# Designing a minibinder for the Hymenobacter Lamin Tail Domain

The target was the Lamin Tail Domain from Hymenobacter.

Target sequence: MGIKIKHELGLSITSVENEKDNEEKVEKIFVKASRNVNLGDYLIYDATFDDDEGLSNRGRHVYRFPKCELAEGQRAVLRIEEGVRSPIPVTFGGKPGFRFYWGRKGPVINNGGDKLTLVEIKGSSVHTA

Starting minibinder sequence: GRIIRETRTVSAKTEFEVNDEFKRVLGRVLAMYPHAPLEIVNFRTRVEGGRWITSFTVVFNEN

Co-folded model of the target and the binder:
């Protein structure tokens, strides 16, 4: 019998919330770091597709975080709405964290039906001038 | 399981645009195996001849 090593990500989705008020309905994805990470190494993929969805729309199911250091225990929120691409400093229960915006045409997260996958991008060296 | 590797290269004139192309192409690749565990590896970005070029491989473990 061999030893199985389970690879654990340094980031996890902790909740998906609909925040409803009279002005606006904004869906939110909350993440938390279990170790120091750079969020730019992560993306979120919504695997739920409508049968009628064209191939050109598949990219709207992918969100890649910009470069942003997140320390162990820090949280971030991803709002599914238009907004700036830069991380916005915020607090979560008095602790520093960040807010992000999915951007233009993010997915519509259907109640109870969407599957979200958090994916780590494993890179190699970058050659720049 | 079966290991499937899908490699893609995208390019654009700006860093923003090449990241958008990466997401579009990635979305199409991920839809090919929507339920398989996956990794994204060999992710590289470089600038060549005034263009931003990103390459990557998606590795699927299909059971």
């Amino acid at each position: 019998m061999g030893i199985k090593i389970k690879h654990e990500l340094g980031l996890s989705i902790t909740s998906v919330e609909n925040e409803k008020d009279n002005e606006e309905k904004v869906e939110k994805i909350f993440v938390k770091a279990s170790r120091n990470v750079n969020l730019g190494d992560y993306l979120i993929y919504d695997a739920t597709f409508d049968d009628d969805e064209g191939l050109s729309n598949r990219g709207r199911h992918v969100y890649r975080f910009p470069k942003c250091e997140l320390a162990e225990g820090q949280r971030a929120v991803l709002r599914i709405e238009e907004g700036v691409r830069s991380p916005i400093p915020v607090t979560f229960g008095g602790k520093p964290g960040f807010r992000f915006y999915w951007g233009r045409k993010g997915p519509v997260i259907n109640n109870g039906g969407d599957k979200l996958t958090l994916v780590e991008i494993k890179g190699s060296s970058v050659h720049t001038a | 399981g079966r290991i499937i590797r899908e490699t893609r290269t995208v390019s654009a004139k700006t860093e923003f645009e090449v990241n958008d192309e990466f997401k579009r192409v990635l979305g199409r690749v991920l839809a090919m195996y929507p339920h398989a565990p996956l990794e994204i590896v060999n992710f590289r970005t470089r600038v060549e001849g005034g263009r931003w070029i990103t390459s990557f491989t998606v590795v699927f473990n299909e059971n």

All structures and changes in binding were computed, not measured in a laboratory.

## The binder's second strand and first helix

In step 1, the I40V variant was predicted to perform worse against the target than the starting design, which served as the reference. Ile40, in the binder's second strand, had rested against the target's Leu43, Val119 and Ile121. Valine kept the latter two contacts and a backbone hydrogen bond to target Lys122, but no longer reached Leu43. Being one carbon smaller, it probably filled this hydrophobic patch less completely.

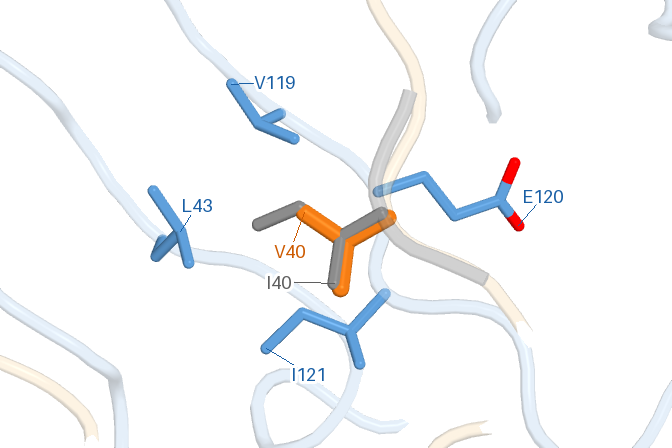
I40V beside target Leu43, Val119 and Ile121, with the old side chain in gray, the new one in orange and target residues in blue. Each close-up shows one of several predicted models, with close polar atoms joined by dashes; the text follows the consensus of the predictions, so the two can differ.

Calculations for step 2 indicated that L30K strongly disfavored complex formation. Leu30, in the binder's first helix, had lain against the target's Tyr45, and the lysine variant could not be placed reliably on the target. A charged side chain was probably a poor substitute for leucine as a cover for that aromatic ring.

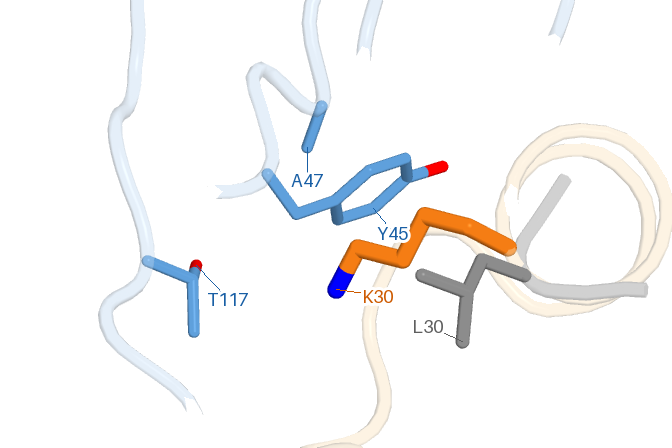
L30K laid onto the reference pose, near target Tyr45, Ala47 and Thr117.

N19Y, in step 3, was expected to weaken binding greatly. Asn19, also in the binder's helix, had only grazed the target's Arg64, and with tyrosine there was no dependable model of the complex. So faint a contact did not explain the loss, although the bulky ring may have been difficult to accommodate.

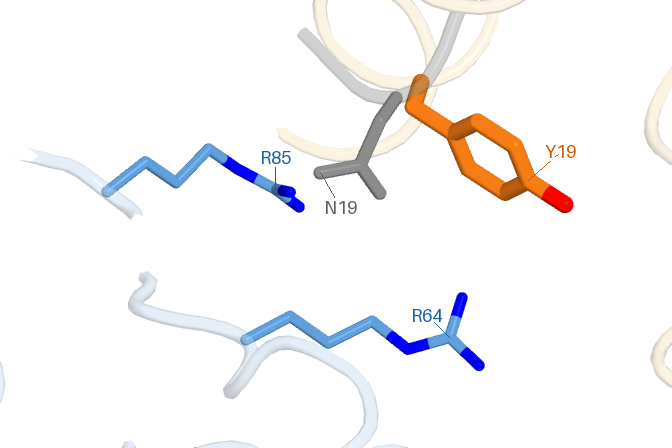
N19Y with target Arg64 and Arg85.

## The loop after the second strand

In step 4, the sequence containing F43H was modelled to bind far more loosely. Phe43, in a binder loop, had nestled against the target's Arg64 and Ile121, whereas the histidine variant had no well-defined binding position. Phenylalanine suits both an aliphatic neighbor and the flat, charged end of arginine. The smaller, more polar ring presumably served less well.

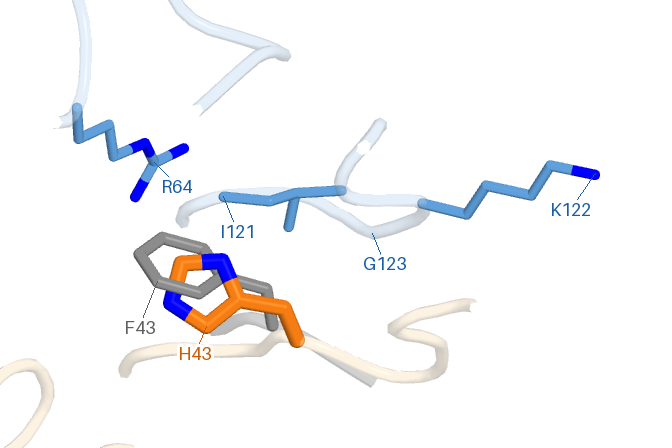
F43H with target Arg64, Ile121 and Lys122.

Combining I40V with F43M in step 5 seemed to hurt predicted binding badly. The original residues had both touched target Ile121, and the double mutant's placement was uncertain. It fared worse than I40V alone, suggesting that this design could not afford to lose the aromatic ring while the neighboring contact was also trimmed.

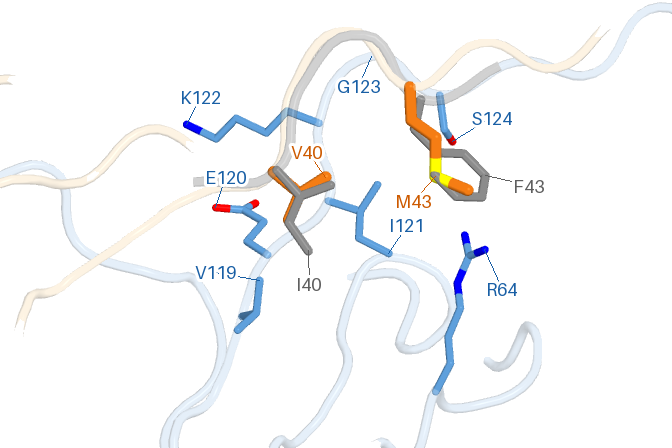
F43M and I40V near target Arg64, Val119 and Ile121.

## The helix face and its neighbors

The computed verdict on L26Q, in step 6, was that it strongly destabilized binding. Leu26 in the binder's helix had met the target's Leu43 and Val62, and no trustworthy arrangement emerged with glutamine. Those nonpolar side chains offer an amide no hydrogen bonds, so burying one there was probably costly.

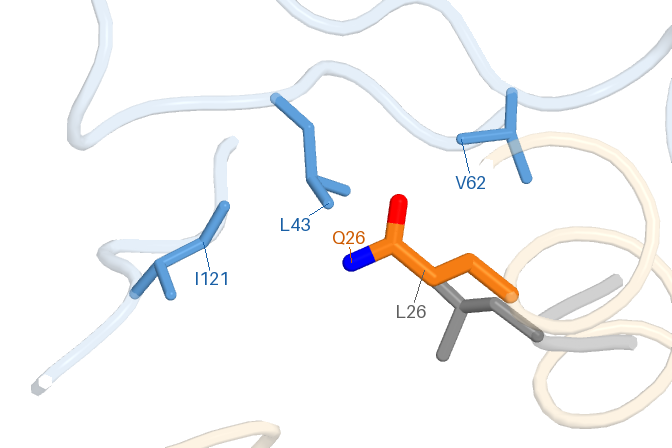
L26Q laid onto the reference pose, beside target Leu43, Val62 and Ile121.

In step 7, the variant with L30Y and R44T was predicted to perform far worse than the reference. Binder Leu30 had covered target Tyr45, while Arg44, in the binder's third strand, had merely brushed target Ser124 and Ser125. The variant could not be positioned with confidence. Tyrosine may have crowded the helix face, but the effects of the two mutations could not be separated.

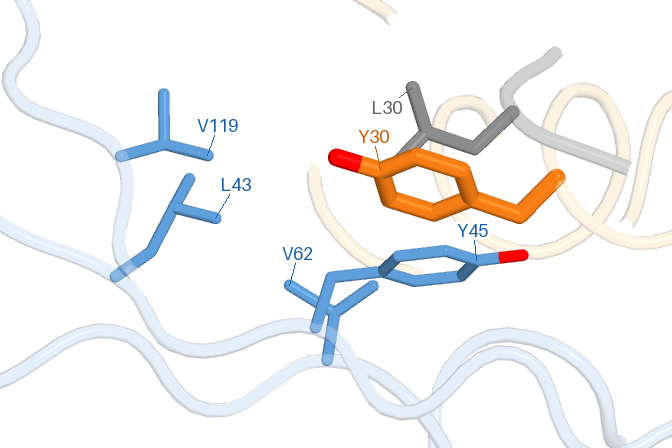
L30Y with target Leu43, Tyr45, Val62 and Val119.

Calculations for step 8 indicated that K23Q together with I40V favored complex formation. Lys23 in the binder's helix had touched target Val62 but held its positive charge near target Arg85. Glutamine kept the Val62 contact, leaned on target Arg64 and hydrogen-bonded to that residue's backbone. Since I40V alone had been unfavorable, the gain pointed to K23Q, probably because it exchanged repulsion for a hydrogen bond.

The binder also shifted. Its Asp20 gained a salt bridge with target Arg85, and target Arg60 gained a backbone hydrogen bond with binder Gly27 and a contact with binder Leu30. Meanwhile, binder Arg28 left target Leu55 and Arg58, and binder Leu38 left target Val119. Both mutations were carried forward in the new reference.

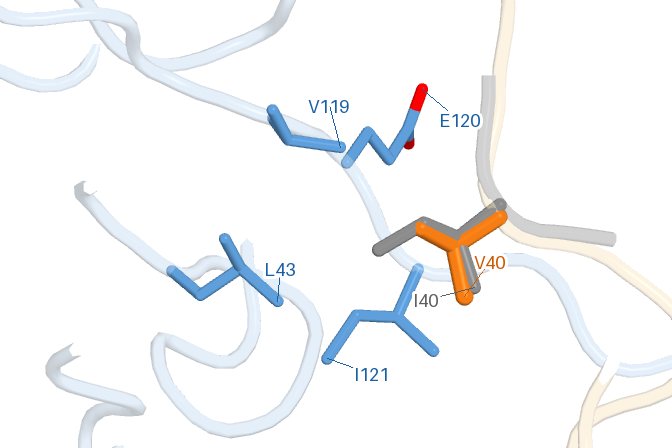
I40V with target Leu43, Val119 and Ile121.

Q23N with G27D, in step 9, was expected to weaken binding severely. Binder Gln23 and Gly27 had bonded to the target backbone at Arg64 and Arg60, respectively, and the variant yielded no reliable complex. Asparagine may have been too short to keep its bond, or aspartate too large where glycine had allowed a close approach.

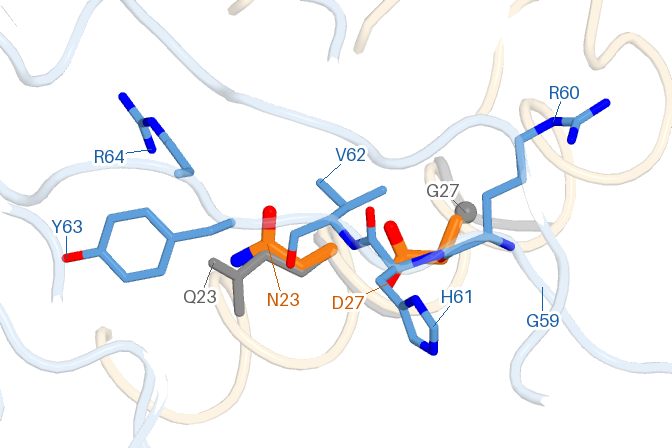
Q23N and G27D laid onto the reference pose, near target Arg60, Val62 and Arg64.

In step 10, the sequence containing G27D and F43N was modelled to bind much more loosely. Its position on the target was unresolved. In the reference, binder Gly27 had bonded to target Arg60, and binder Phe43 had covered target Arg64 and Ile121 while making a backbone hydrogen bond to Lys122. G27D was shared with step 9, which made it suspect, but losing the large nonpolar ring could also have accounted for the result.

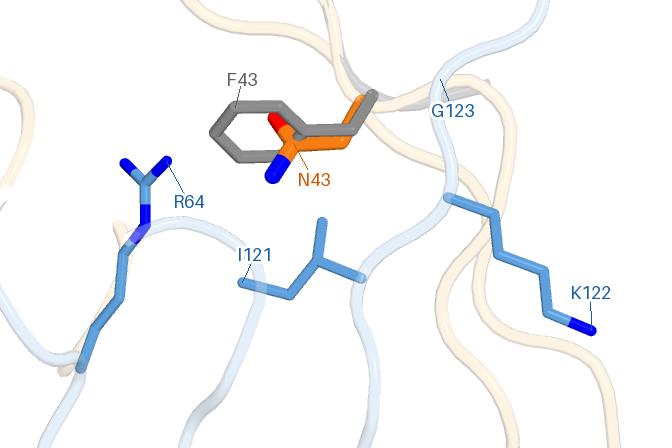
F43N laid onto the reference pose, beside target Arg64, Ile121 and Lys122.

## The loop between helix and second strand

The L38P mutation in step 11 seemed to help predicted binding. Leu38, in the binder loop before the second strand, had lacked a steady partner since the shift. Proline settled against target Tyr45, while binder Pro37 gave up its own contact with that ring. Proline often sits well on aromatic rings, and it may also have stiffened the loop in a useful shape. L38P joined K23Q and I40V in the reference.

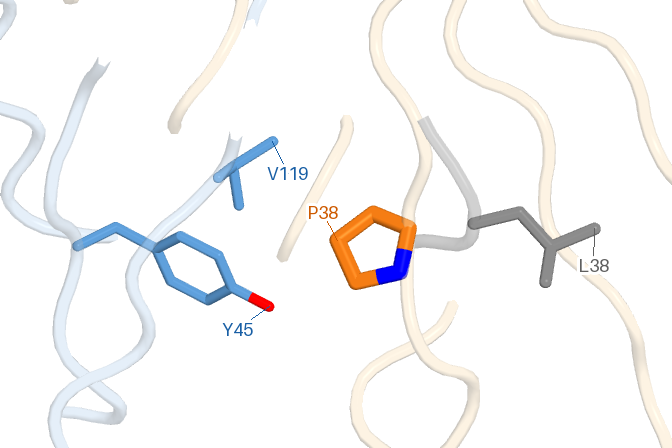
L38P with target Tyr45 and Val119.

For A36S, in step 12, the computed verdict was roughly neutral for binding. Neither alanine nor serine at this binder loop position made a lasting contact with the target, so the added hydroxyl probably had little to affect. The mutation was not kept.

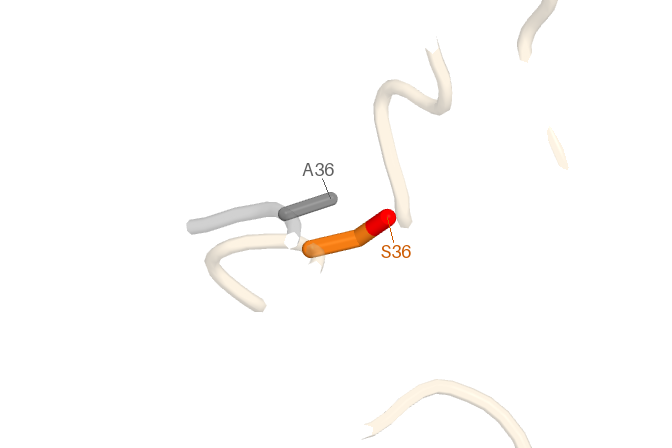
A36S, with no target residue close enough to be drawn.

## The hydrophobic patch and its polar rim

In step 13, the L30E variant was predicted to perform far worse than the reference. Binder Leu30 now lay against both Tyr45 and Arg60 of the target. Glutamate might have been expected to pair with the arginine, yet no convincing bound arrangement appeared. Taken with L30K, this suggested that the position needed nonpolar surface and tolerated neither charge.

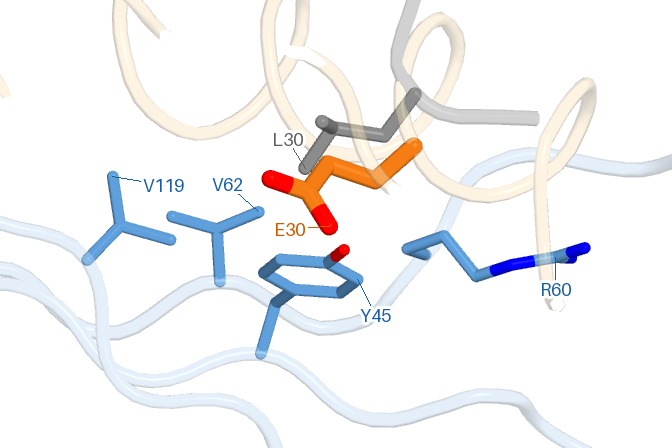
L30E laid onto the reference pose, near target Tyr45, Arg60 and Val62.

Calculations for step 14 indicated that F16S with V40L strongly disfavored complex formation. In the binder's helix, serine lost the contact that Phe16 had made with target Arg85. In the strand, leucine kept target Ile121 and the backbone bond to Lys122 but lost Val119. Binder Phe22 also parted from target Ile121. Either the missing ring or the loss of valine's strand-favoring branched shape could have been responsible.

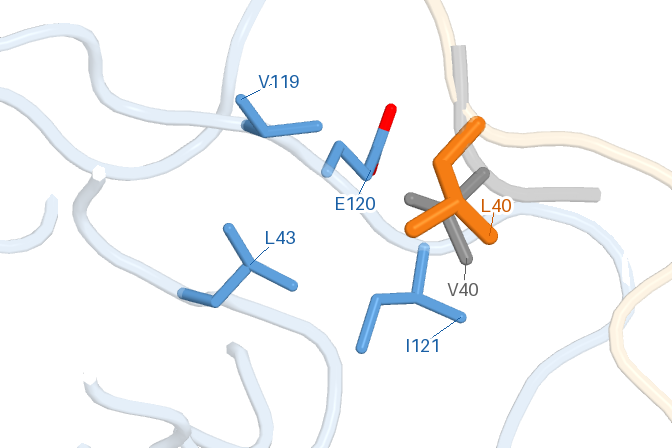
V40L with target Leu43, Val119 and Ile121.

L26N, in step 15, was expected to weaken binding sharply. Binder Leu26 had still rested on target Leu43 and Val62, and the asparagine variant could not be placed with any certainty. Amides of two lengths had now fared badly here, in different references, which argued for a hydrophobic side chain.

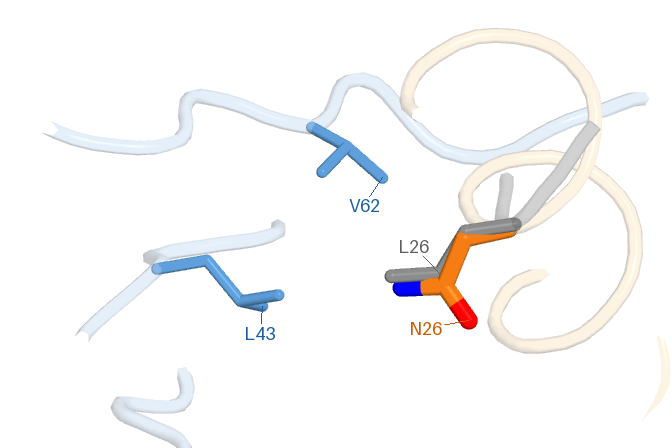
L26N laid onto the reference pose, beside target Leu43 and Val62.

In step 16, the sequence containing Q23R and E39I was modelled to bind far more loosely. Binder Arg23 kept target Val62 but lost glutamine's contact and hydrogen bond with Arg64. In the binder's second strand, Ile39 met target His7 and Lys122, where glutamate had only skimmed Lys122. The binder shifted, bringing its Pro38 against target Thr117, but its Asn19 and Phe22 lost target Arg64 and its Asp20 lost the salt bridge to target Arg85. Restoring a positive charge at position 23 was a plausible cause, though it was not tested alone.

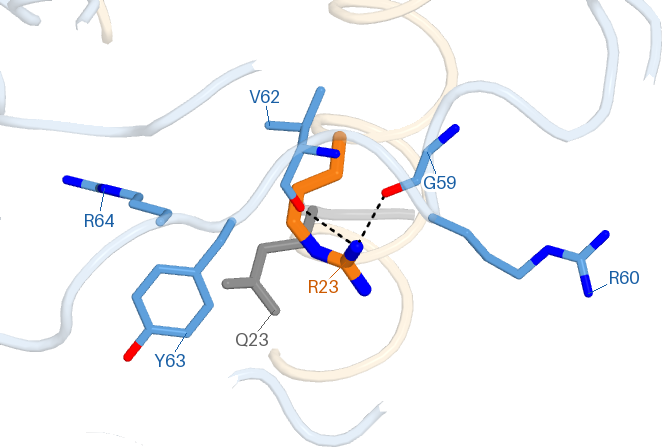
Q23R with target Arg60, Val62 and Arg64.

The pairing of F22W and P34R in step 17 seemed to hurt predicted binding greatly. Phe22 in the binder's helix had touched target Leu43, Arg64 and Ile121, and tryptophan lost Ile121. In the binder's loop, Pro34 had scarcely reached target Arg60, whereas arginine hydrogen-bonded to the backbone of target Ala47. Again the binder moved and its Pro38 met target Thr117, while its Phe16 and Asp20 lost target Arg85 and its Asn19 lost target Arg64. Either mutation may have displaced the helix, at a cost the new contacts did not repay.

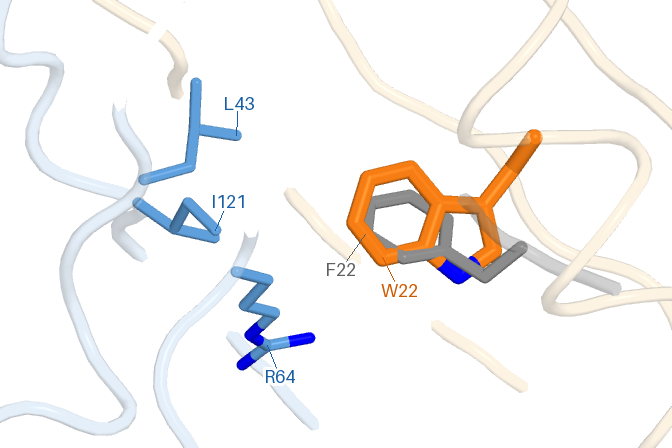
F22W with target Leu43, Arg64 and Ile121.

The computed verdict on A36S with F43M, in step 18, was about neutral for binding. Binder position 36 still had no steady partner. Binder Met43 retained phenylalanine's contacts with target Arg64, Ile121 and Ser124, while its backbone hydrogen bond moved from target Lys122 to Ser125. Binder Phe22 lost target Ile121, and binder Val41 lost target Lys122. Methionine apparently supplied enough nonpolar surface here, and the contrast with step 5 suggested that this depended on the surrounding design. Neither mutation was kept.

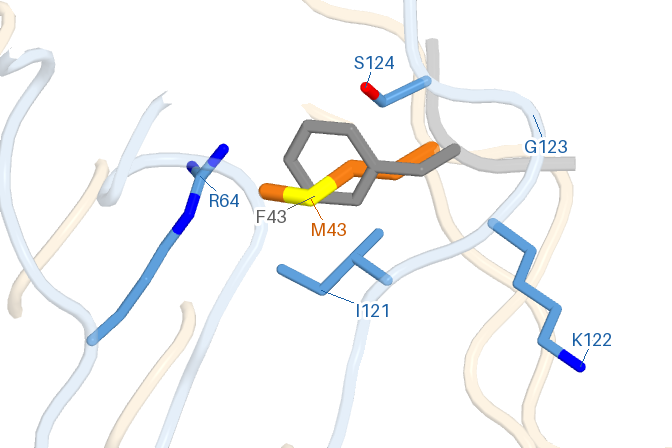
F43M with target Arg64, Ile121 and Ser124.

## The whole interface

The best design carried K23Q, L38P and I40V. It was predicted to bind far better than the starting design, and its interface was modelled with confidence.

Final sequence: GRIIRETRTVSAKTEFEVNDEFQRVLGRVLAMYPHAPPEVVNFRTRVEGGRWITSFTVVFNEN

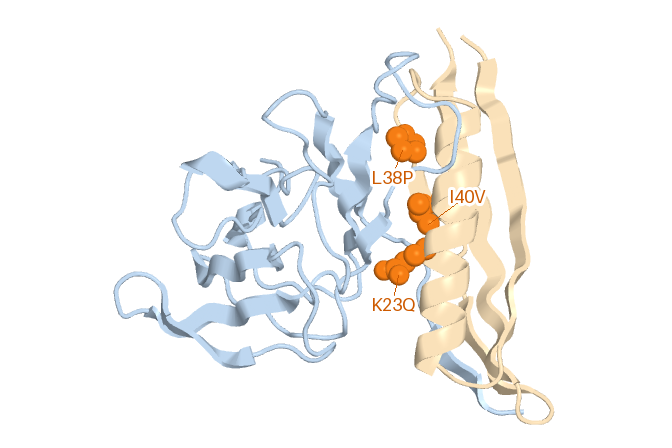
The final complex, with the target in pale blue, the binder in pale orange and the side chains changed by K23Q, L38P and I40V as orange spheres.

The predictions favored a binder that covered the target's Leu43, Tyr45, Val62, Val119 and Ile121 with nonpolar side chains. Binder Phe22, Leu26 and Leu30 supplied these from the helix, joined by Pro38, Val40 and Phe43. Position 40 suited a beta-branched residue, although valine was no gain in itself. Position 43 suited phenylalanine or, in the improved design, methionine.

Around this patch, the predictions favored partners for the target's arginines: a neutral glutamine at binder position 23 and Asn19 for target Arg64, binder Phe16 and Asp20 for target Arg85, and binder Gly27 for the backbone of target Arg60. Backbone hydrogen bonds tied binder Val40, Asn42 and Phe43 to target Lys122, while binder Arg44 and Thr45 bonded to target His127.

The predictions argued against amides at binder position 26, either charge at 30, histidine at 43, tyrosine at 19 and, probably, a positive charge at 23. Aspartate at 27, tryptophan at 22 and leucine at 40 also warranted caution, although each was seen only alongside another mutation.